Target, the sulfur carrier protein ThiS from Bacillales: MKIHVNGEAAHIPSGVESIVQLLEYYQLDPKMVIVERNRAILEKELYDETMLEEGDSLELVHFVSGG

Starting antibody Fv, numbered sequentially along each chain: VH: QVQLVQSGAEVKKPGSSVKVSCKASGYTYDDLNIHWVRQAPGQGLEWIGYIITLLDVLEYNQNFKDKATITADESTNTAYMELSSLRSEDTAFYFCARADDFGHYWGQGTTVTVSS VL: DIQLTQSPSSLSASVGDRVTMSCKSSQSLSNFLSPHTYLAWYQQKPGKAPKLLIYWASTLHSGVPSRFSGSGSGTDFTLTISSLQPEDIATYYCHQGLTTWTFGGGTKLEIK

Binding has not been measured, and every structure and outcome here comes from a computational prediction.

## Candidate 1

Heavy-chain Tyr50, in CDR-H2, rests against the target's Met32. What does p.Tyr50Val do?

Prediction: Computed binding goes down, and the starting design remains the current lead. Valine cannot be placed with confidence, so its contacts are unknown. It may be too short to replace the ring.

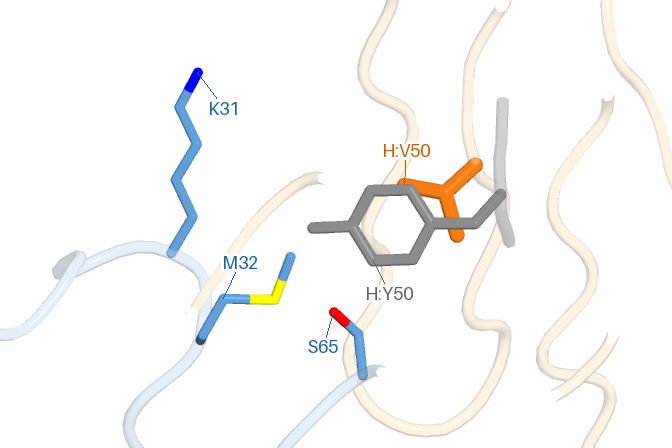
Heavy-chain p.Tyr50Val with target Lys31, Met32 and Ser65; close-ups show the old side chain in gray, the new in orange and target residues in blue. The close-ups each come from a single predicted structure, whose polar contacts are dashed; only those that persist from model to model count as bonds in the text.

## Candidate 2

In CDR-L1, light-chain Leu33 nestles among target Tyr26, Leu28, Leu60 and His62. How does p.Leu33Ile compare?

Prediction: Predicted affinity is about the same, and the mutation is not kept. Isoleucine misses Leu60 but reaches the other three, so similar size and hydrophobicity seem sufficient.

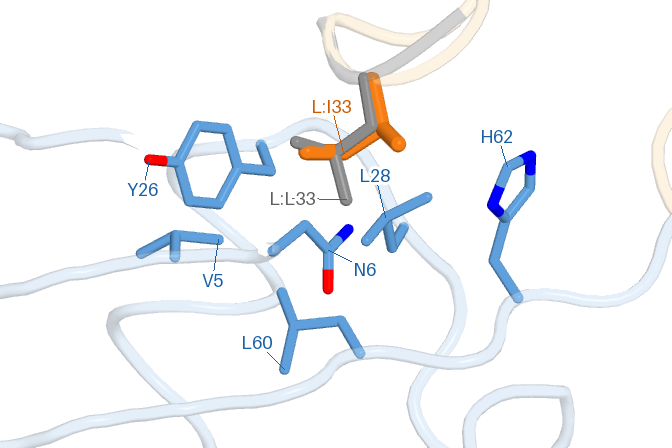
Light-chain p.Leu33Ile with target Tyr26, Leu28, Leu60 and His62.

## Candidate 3

Light-chain Tyr55, a framework residue, only grazes the target's terminal Gly67. What follows from p.Tyr55Ala?

Prediction: This candidate underperforms in silico and is dropped. Alanine still grazes Gly67, while heavy-chain His35 loses its hydrogen bond to target Ser65. The direct contact explains little; the ring may support neighbouring loops.

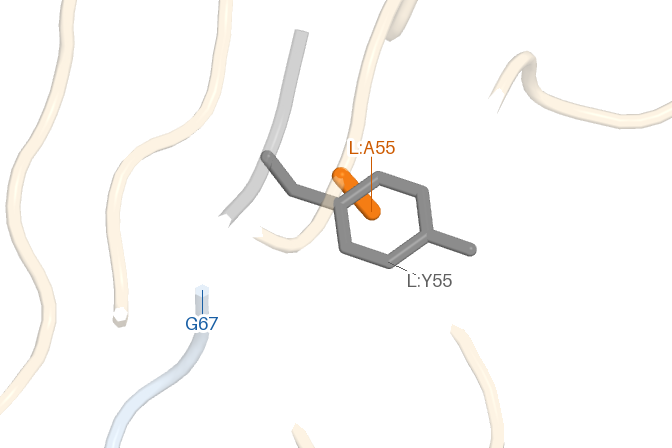
Light-chain p.Tyr55Ala with target Gly67.

## Candidate 4

Light-chain Trp101, in CDR-L3, hydrogen-bonds to the backbone of target Ser65. How does p.Trp101Tyr fare?

Prediction: The modelled interface deteriorates, so tryptophan stays. Tyrosine lies against Ser65 without that bond. Heavy-chain His35 and light-chain Thr100 form new bonds to Ser65, but heavy-chain Tyr50 and His104 lose their packing on target Met32 and Gly66, respectively. The indole NH probably holds the target's tail in a better position.

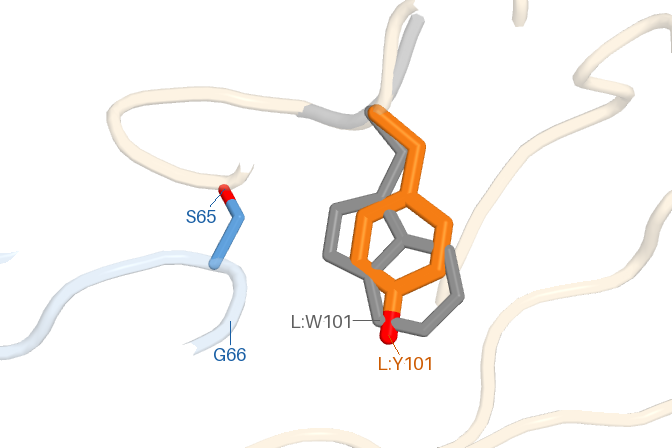
Light-chain p.Trp101Tyr with target Ser65 and Gly66.

## Candidate 5

Light-chain Asn31, in CDR-L1, sits against target Gln27 and Leu28. What happens with p.Asn31Leu?

Prediction: Predicted affinity is lower, and asparagine is retained. Leucine contacts target His62 and Val64 instead. Light-chain Phe32 loses its backbone bond with target Tyr26 and its contact with Gln27, and light-chain Leu33 leaves Tyr26. The hydrophobic replacement appears to pull the loop out of position.

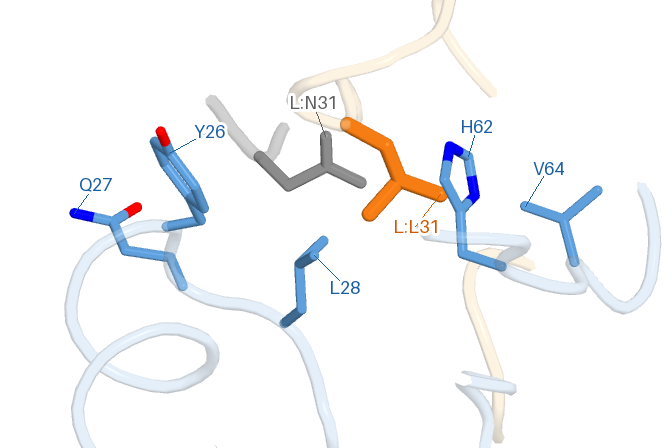
Light-chain p.Asn31Leu with target Tyr26, Gln27, Leu28, His62 and Val64.

## Candidate 6

Heavy-chain Tyr50 packs against target Met32. What is the effect of removing its hydroxyl with p.Tyr50Phe?

Prediction: Computed binding goes up, making this the current lead. Phenylalanine keeps the Met32 contact. Light-chain Ala40 gains a backbone hydrogen bond with target Gly67, while heavy-chain Glu59 stops packing against target Lys31. Aromatic rings pair well with methionine, and the hydroxyl may have been an unneeded polar group.

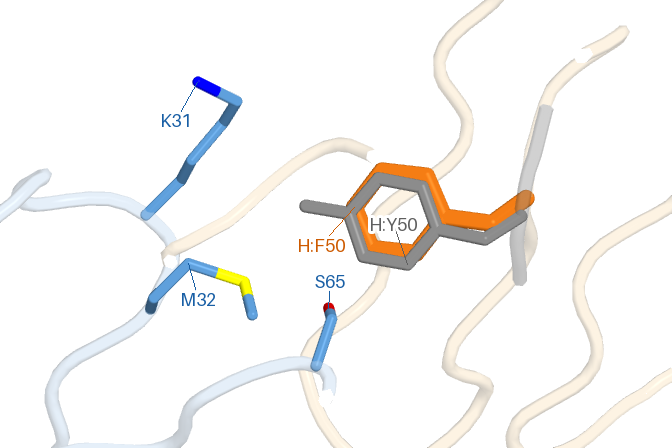
Heavy-chain p.Tyr50Phe with target Lys31, Met32 and Ser65.

## Candidate 7

Light-chain Thr99, in CDR-L3, touches target Asp29 and Met32, and its backbone hydrogen-bonds to Ser65. What does p.Thr99Tyr change?

Prediction: Computed binding holds roughly steady, and the current lead stands. Tyrosine keeps those contacts, adds packing on target Leu28 and bonds to the Gln27 backbone. However, heavy-chain His35, Ala99 and His104 lose interactions with target Ser65 and Gly66, so gains and losses may cancel.

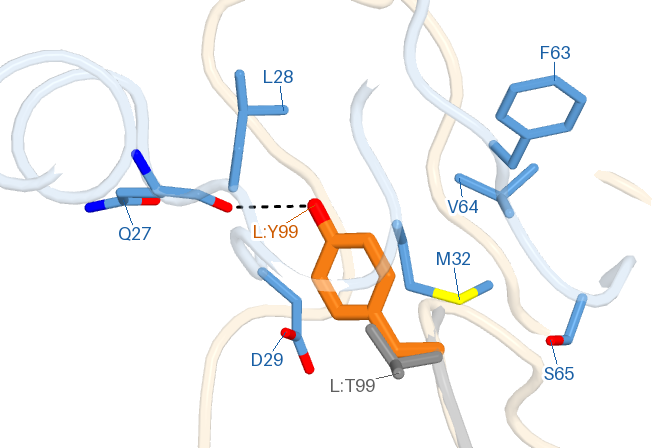
Light-chain p.Thr99Tyr with target Gln27, Leu28, Asp29, Met32 and Ser65.

## Candidate 8

Heavy-chain Glu59, in CDR-H2, forms a salt bridge with target Lys31. How does p.Glu59Ser perform?

Prediction: Predicted affinity is far lower, and the mutation is discarded. The model gives no reliable placement for serine. Being short and neutral, it cannot form the salt bridge, which is the likely cost.

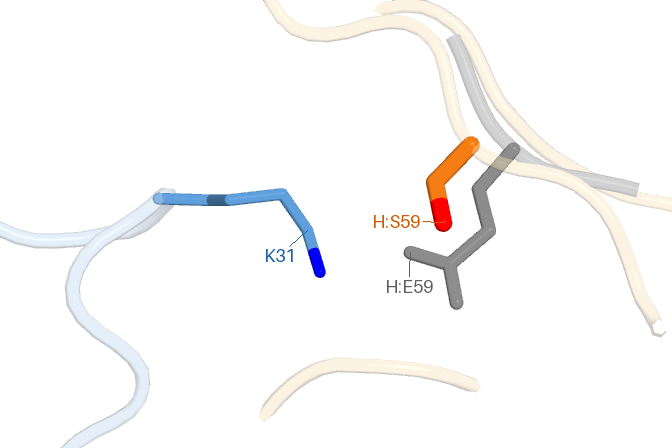
Heavy-chain p.Glu59Ser with target Lys31.

## Candidate 9

Light-chain Thr99 lies against target Asp29 and Met32, with a backbone bond to Ser65. What comes of p.Thr99Ser?

Prediction: The candidate outperforms the current lead in silico and replaces it. Serine preserves those contacts and adds hydrogen bonds to target Asp29 and Lys31, while light-chain Phe32 picks up target Tyr25. Without threonine's methyl group, the hydroxyl may turn more freely toward its charged neighbours.

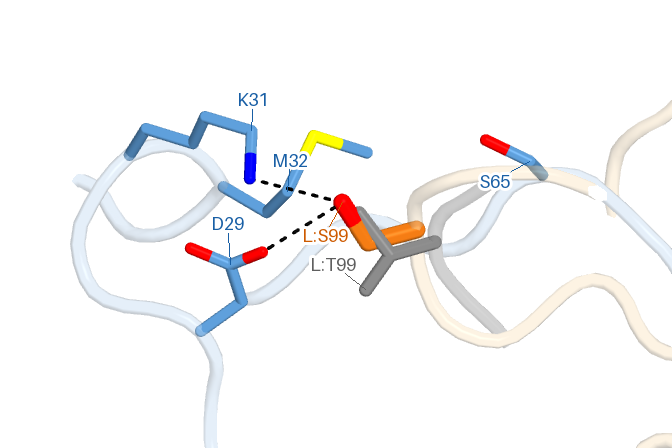
Light-chain p.Thr99Ser with target Asp29, Lys31, Met32 and Ser65.

## Candidate 10

In the current lead, light-chain Leu33 contacts target Tyr26, Leu28 and Leu60. What does p.Leu33Ser do here?

Prediction: The modelled interface deteriorates sharply, so leucine stays. Serine merely brushes target His62. Light-chain Asn31 and Phe32 shift partners, and heavy-chain Leu54 and His104 lose their hold on target Phe63 and Gly66, respectively. Since isoleucine was tolerated, this patch seems to need a sizeable hydrophobic side chain.

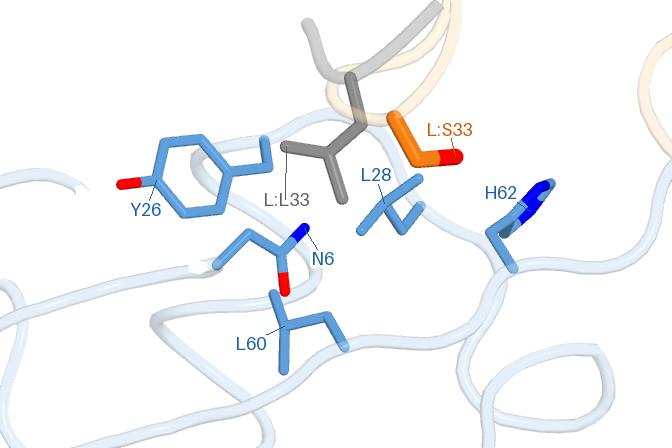
Light-chain p.Leu33Ser with target Tyr26, Leu28, Leu60 and His62.

## Candidate 11

Heavy-chain Phe50 now leans on target Lys31 and Met32. How does p.Phe50Leu compare?

Prediction: Computed binding goes down steeply, and phenylalanine is kept. Leucine makes only faint contact with target Met32 and Ser65, although heavy-chain Val57 reaches Met32. Together with the valine result at position 50, this suggests that hydrophobicity is not enough without the ring's reach and flat face.

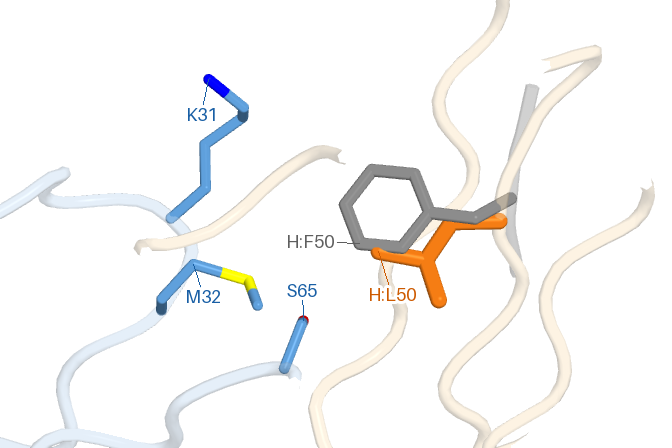
Heavy-chain p.Phe50Leu with target Lys31, Met32 and Ser65.

## Candidate 12

Light-chain Phe32, in CDR-L1, covers target Tyr25, Tyr26 and Gln27, sharing a backbone hydrogen bond with Tyr26. What happens with p.Phe32Leu?

Prediction: Predicted affinity is higher, and this becomes the current lead. Leucine keeps the backbone bond and the packing on Tyr26 and Gln27, but gives up Tyr25. The contacts do not explain the gain; perhaps a smaller hydrophobic group settles more easily against the end of the target's helix.

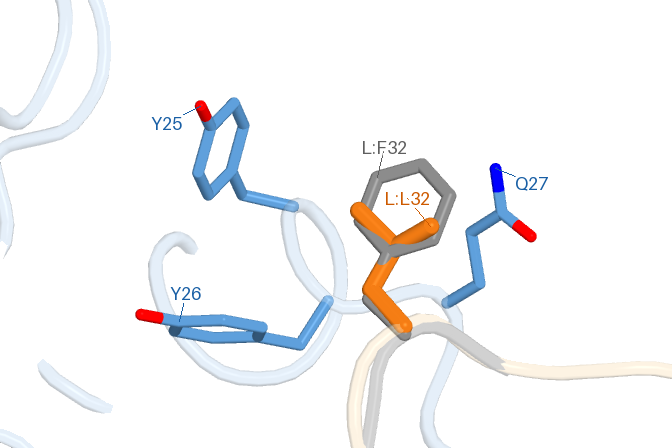
Light-chain p.Phe32Leu with target Tyr25, Tyr26 and Gln27.

## Candidate 13

Heavy-chain Glu59 pairs with target Lys31 but also lies near the like charge of Asp29. What does reversing its charge with p.Glu59Lys do?

Prediction: This candidate underperforms by a wide margin in silico and is set aside. Lysine forms a salt bridge with Asp29, but the Lys31 bridge is gone, as is the backbone bond between heavy-chain Ala99 and target Gly66. Both the serine and lysine results suggest that pairing with Lys31 matters more than avoiding Asp29.

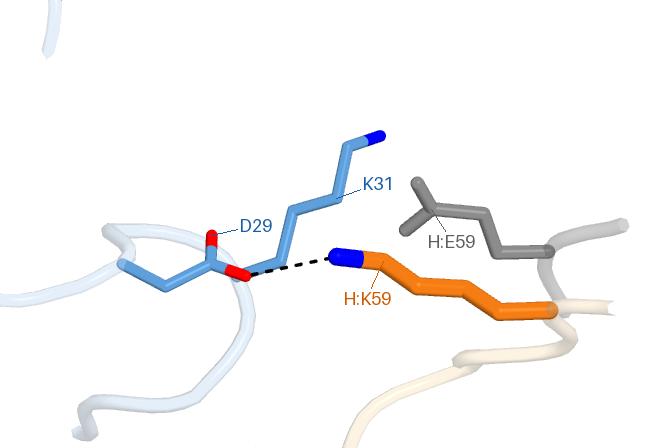
Heavy-chain p.Glu59Lys with target Asp29 and Lys31.

## Candidate 14

Light-chain Leu32 rests on target Tyr26 and Gln27 and bonds to Tyr26 through the backbone. How does p.Leu32Glu fare?

Prediction: Predicted affinity is much lower, leaving the current lead in place. Glutamate keeps both interactions with Tyr26 but loses Gln27, and new contacts elsewhere do not compensate. An unpaired charge probably suits this surface less than leucine or phenylalanine does.

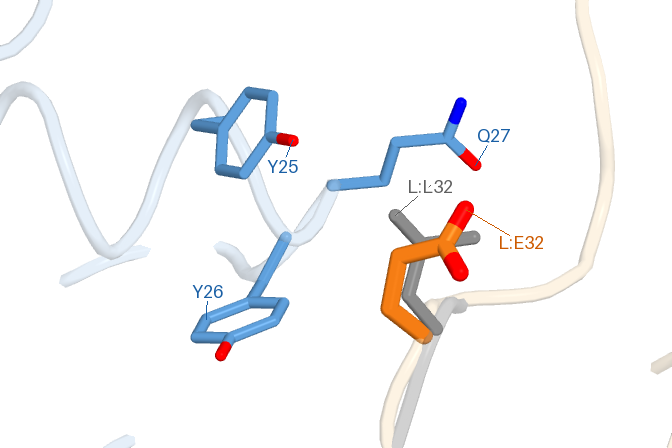
Light-chain p.Leu32Glu with target Tyr25, Tyr26 and Gln27.

## Candidate 15

Heavy-chain Ala99, in CDR-H3, shares a backbone hydrogen bond with target Gly66. What follows from p.Ala99Asn?

Prediction: Computed binding goes down heavily, so alanine remains. Asparagine keeps the bond and presses against Gly66, while heavy-chain His104 loses its contact there. The larger, polar side chain probably crowds the target's tail.

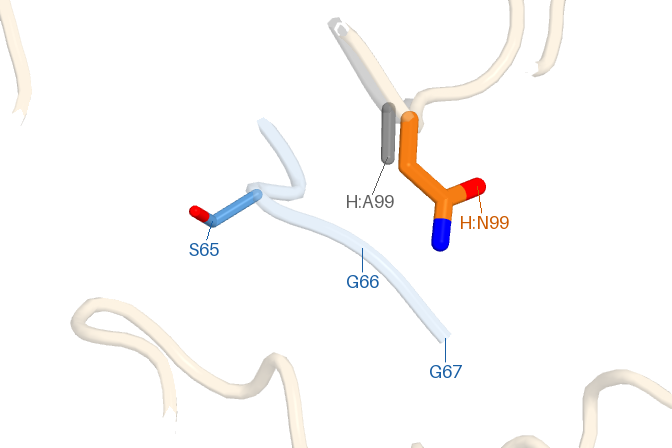
Heavy-chain p.Ala99Asn with target Ser65, Gly66 and Gly67.

## The final design and what ThiS wants

Candidate 12 is the best overall, combining heavy-chain p.Tyr50Phe with light-chain p.Thr99Ser and p.Phe32Leu. It far outperforms the starting design in silico, and its interface is modelled with confidence.

Final sequence: VH: QVQLVQSGAEVKKPGSSVKVSCKASGYTYDDLNIHWVRQAPGQGLEWIGFIITLLDVLEYNQNFKDKATITADESTNTAYMELSSLRSEDTAFYFCARADDFGHYWGQGTTVTVSS VL: DIQLTQSPSSLSASVGDRVTMSCKSSQSLSNLLSPHTYLAWYQQKPGKAPKLLIYWASTLHSGVPSRFSGSGSGTDFTLTISSLQPEDIATYYCHQGLSTWTFGGGTKLEIK

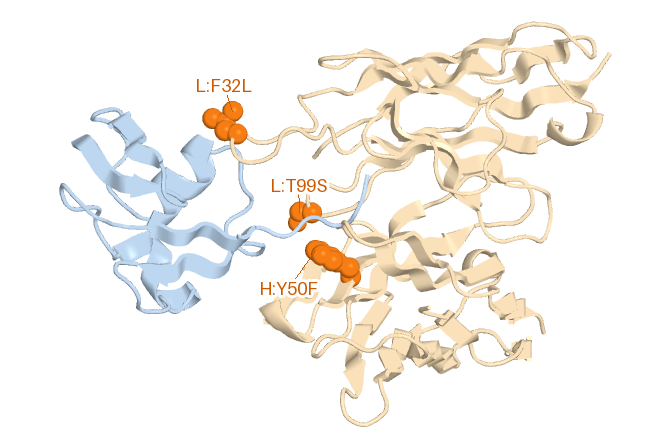
The final complex, with the target in pale blue, the binder in pale orange and side chains that differ from the start as orange spheres.

The predictions favor a close fit around the target's Ser65–Gly66–Gly67 tail, held largely by hydrogen bonds to its backbone. That means keeping light-chain Trp101 and a small residue at heavy-chain 99, with light-chain Tyr55 as possible support.

Around target Asp29, Lys31 and Met32, they favor phenylalanine at heavy-chain 50, glutamate at heavy-chain 59 and serine at light-chain 99. Heavy-chain Leu54 and Leu55 add packing on target Phe63, though neither was varied. Against target Tyr26, Gln27 and Leu28, the preferred light-chain residues are asparagine at 31, leucine at 32 and leucine or isoleucine at 33.

The predictions argue against losing the ring at heavy-chain 50 or the negative charge at heavy-chain 59, putting charged or small polar groups on the hydrophobic contacts of CDR-L1, and crowding the target's tail.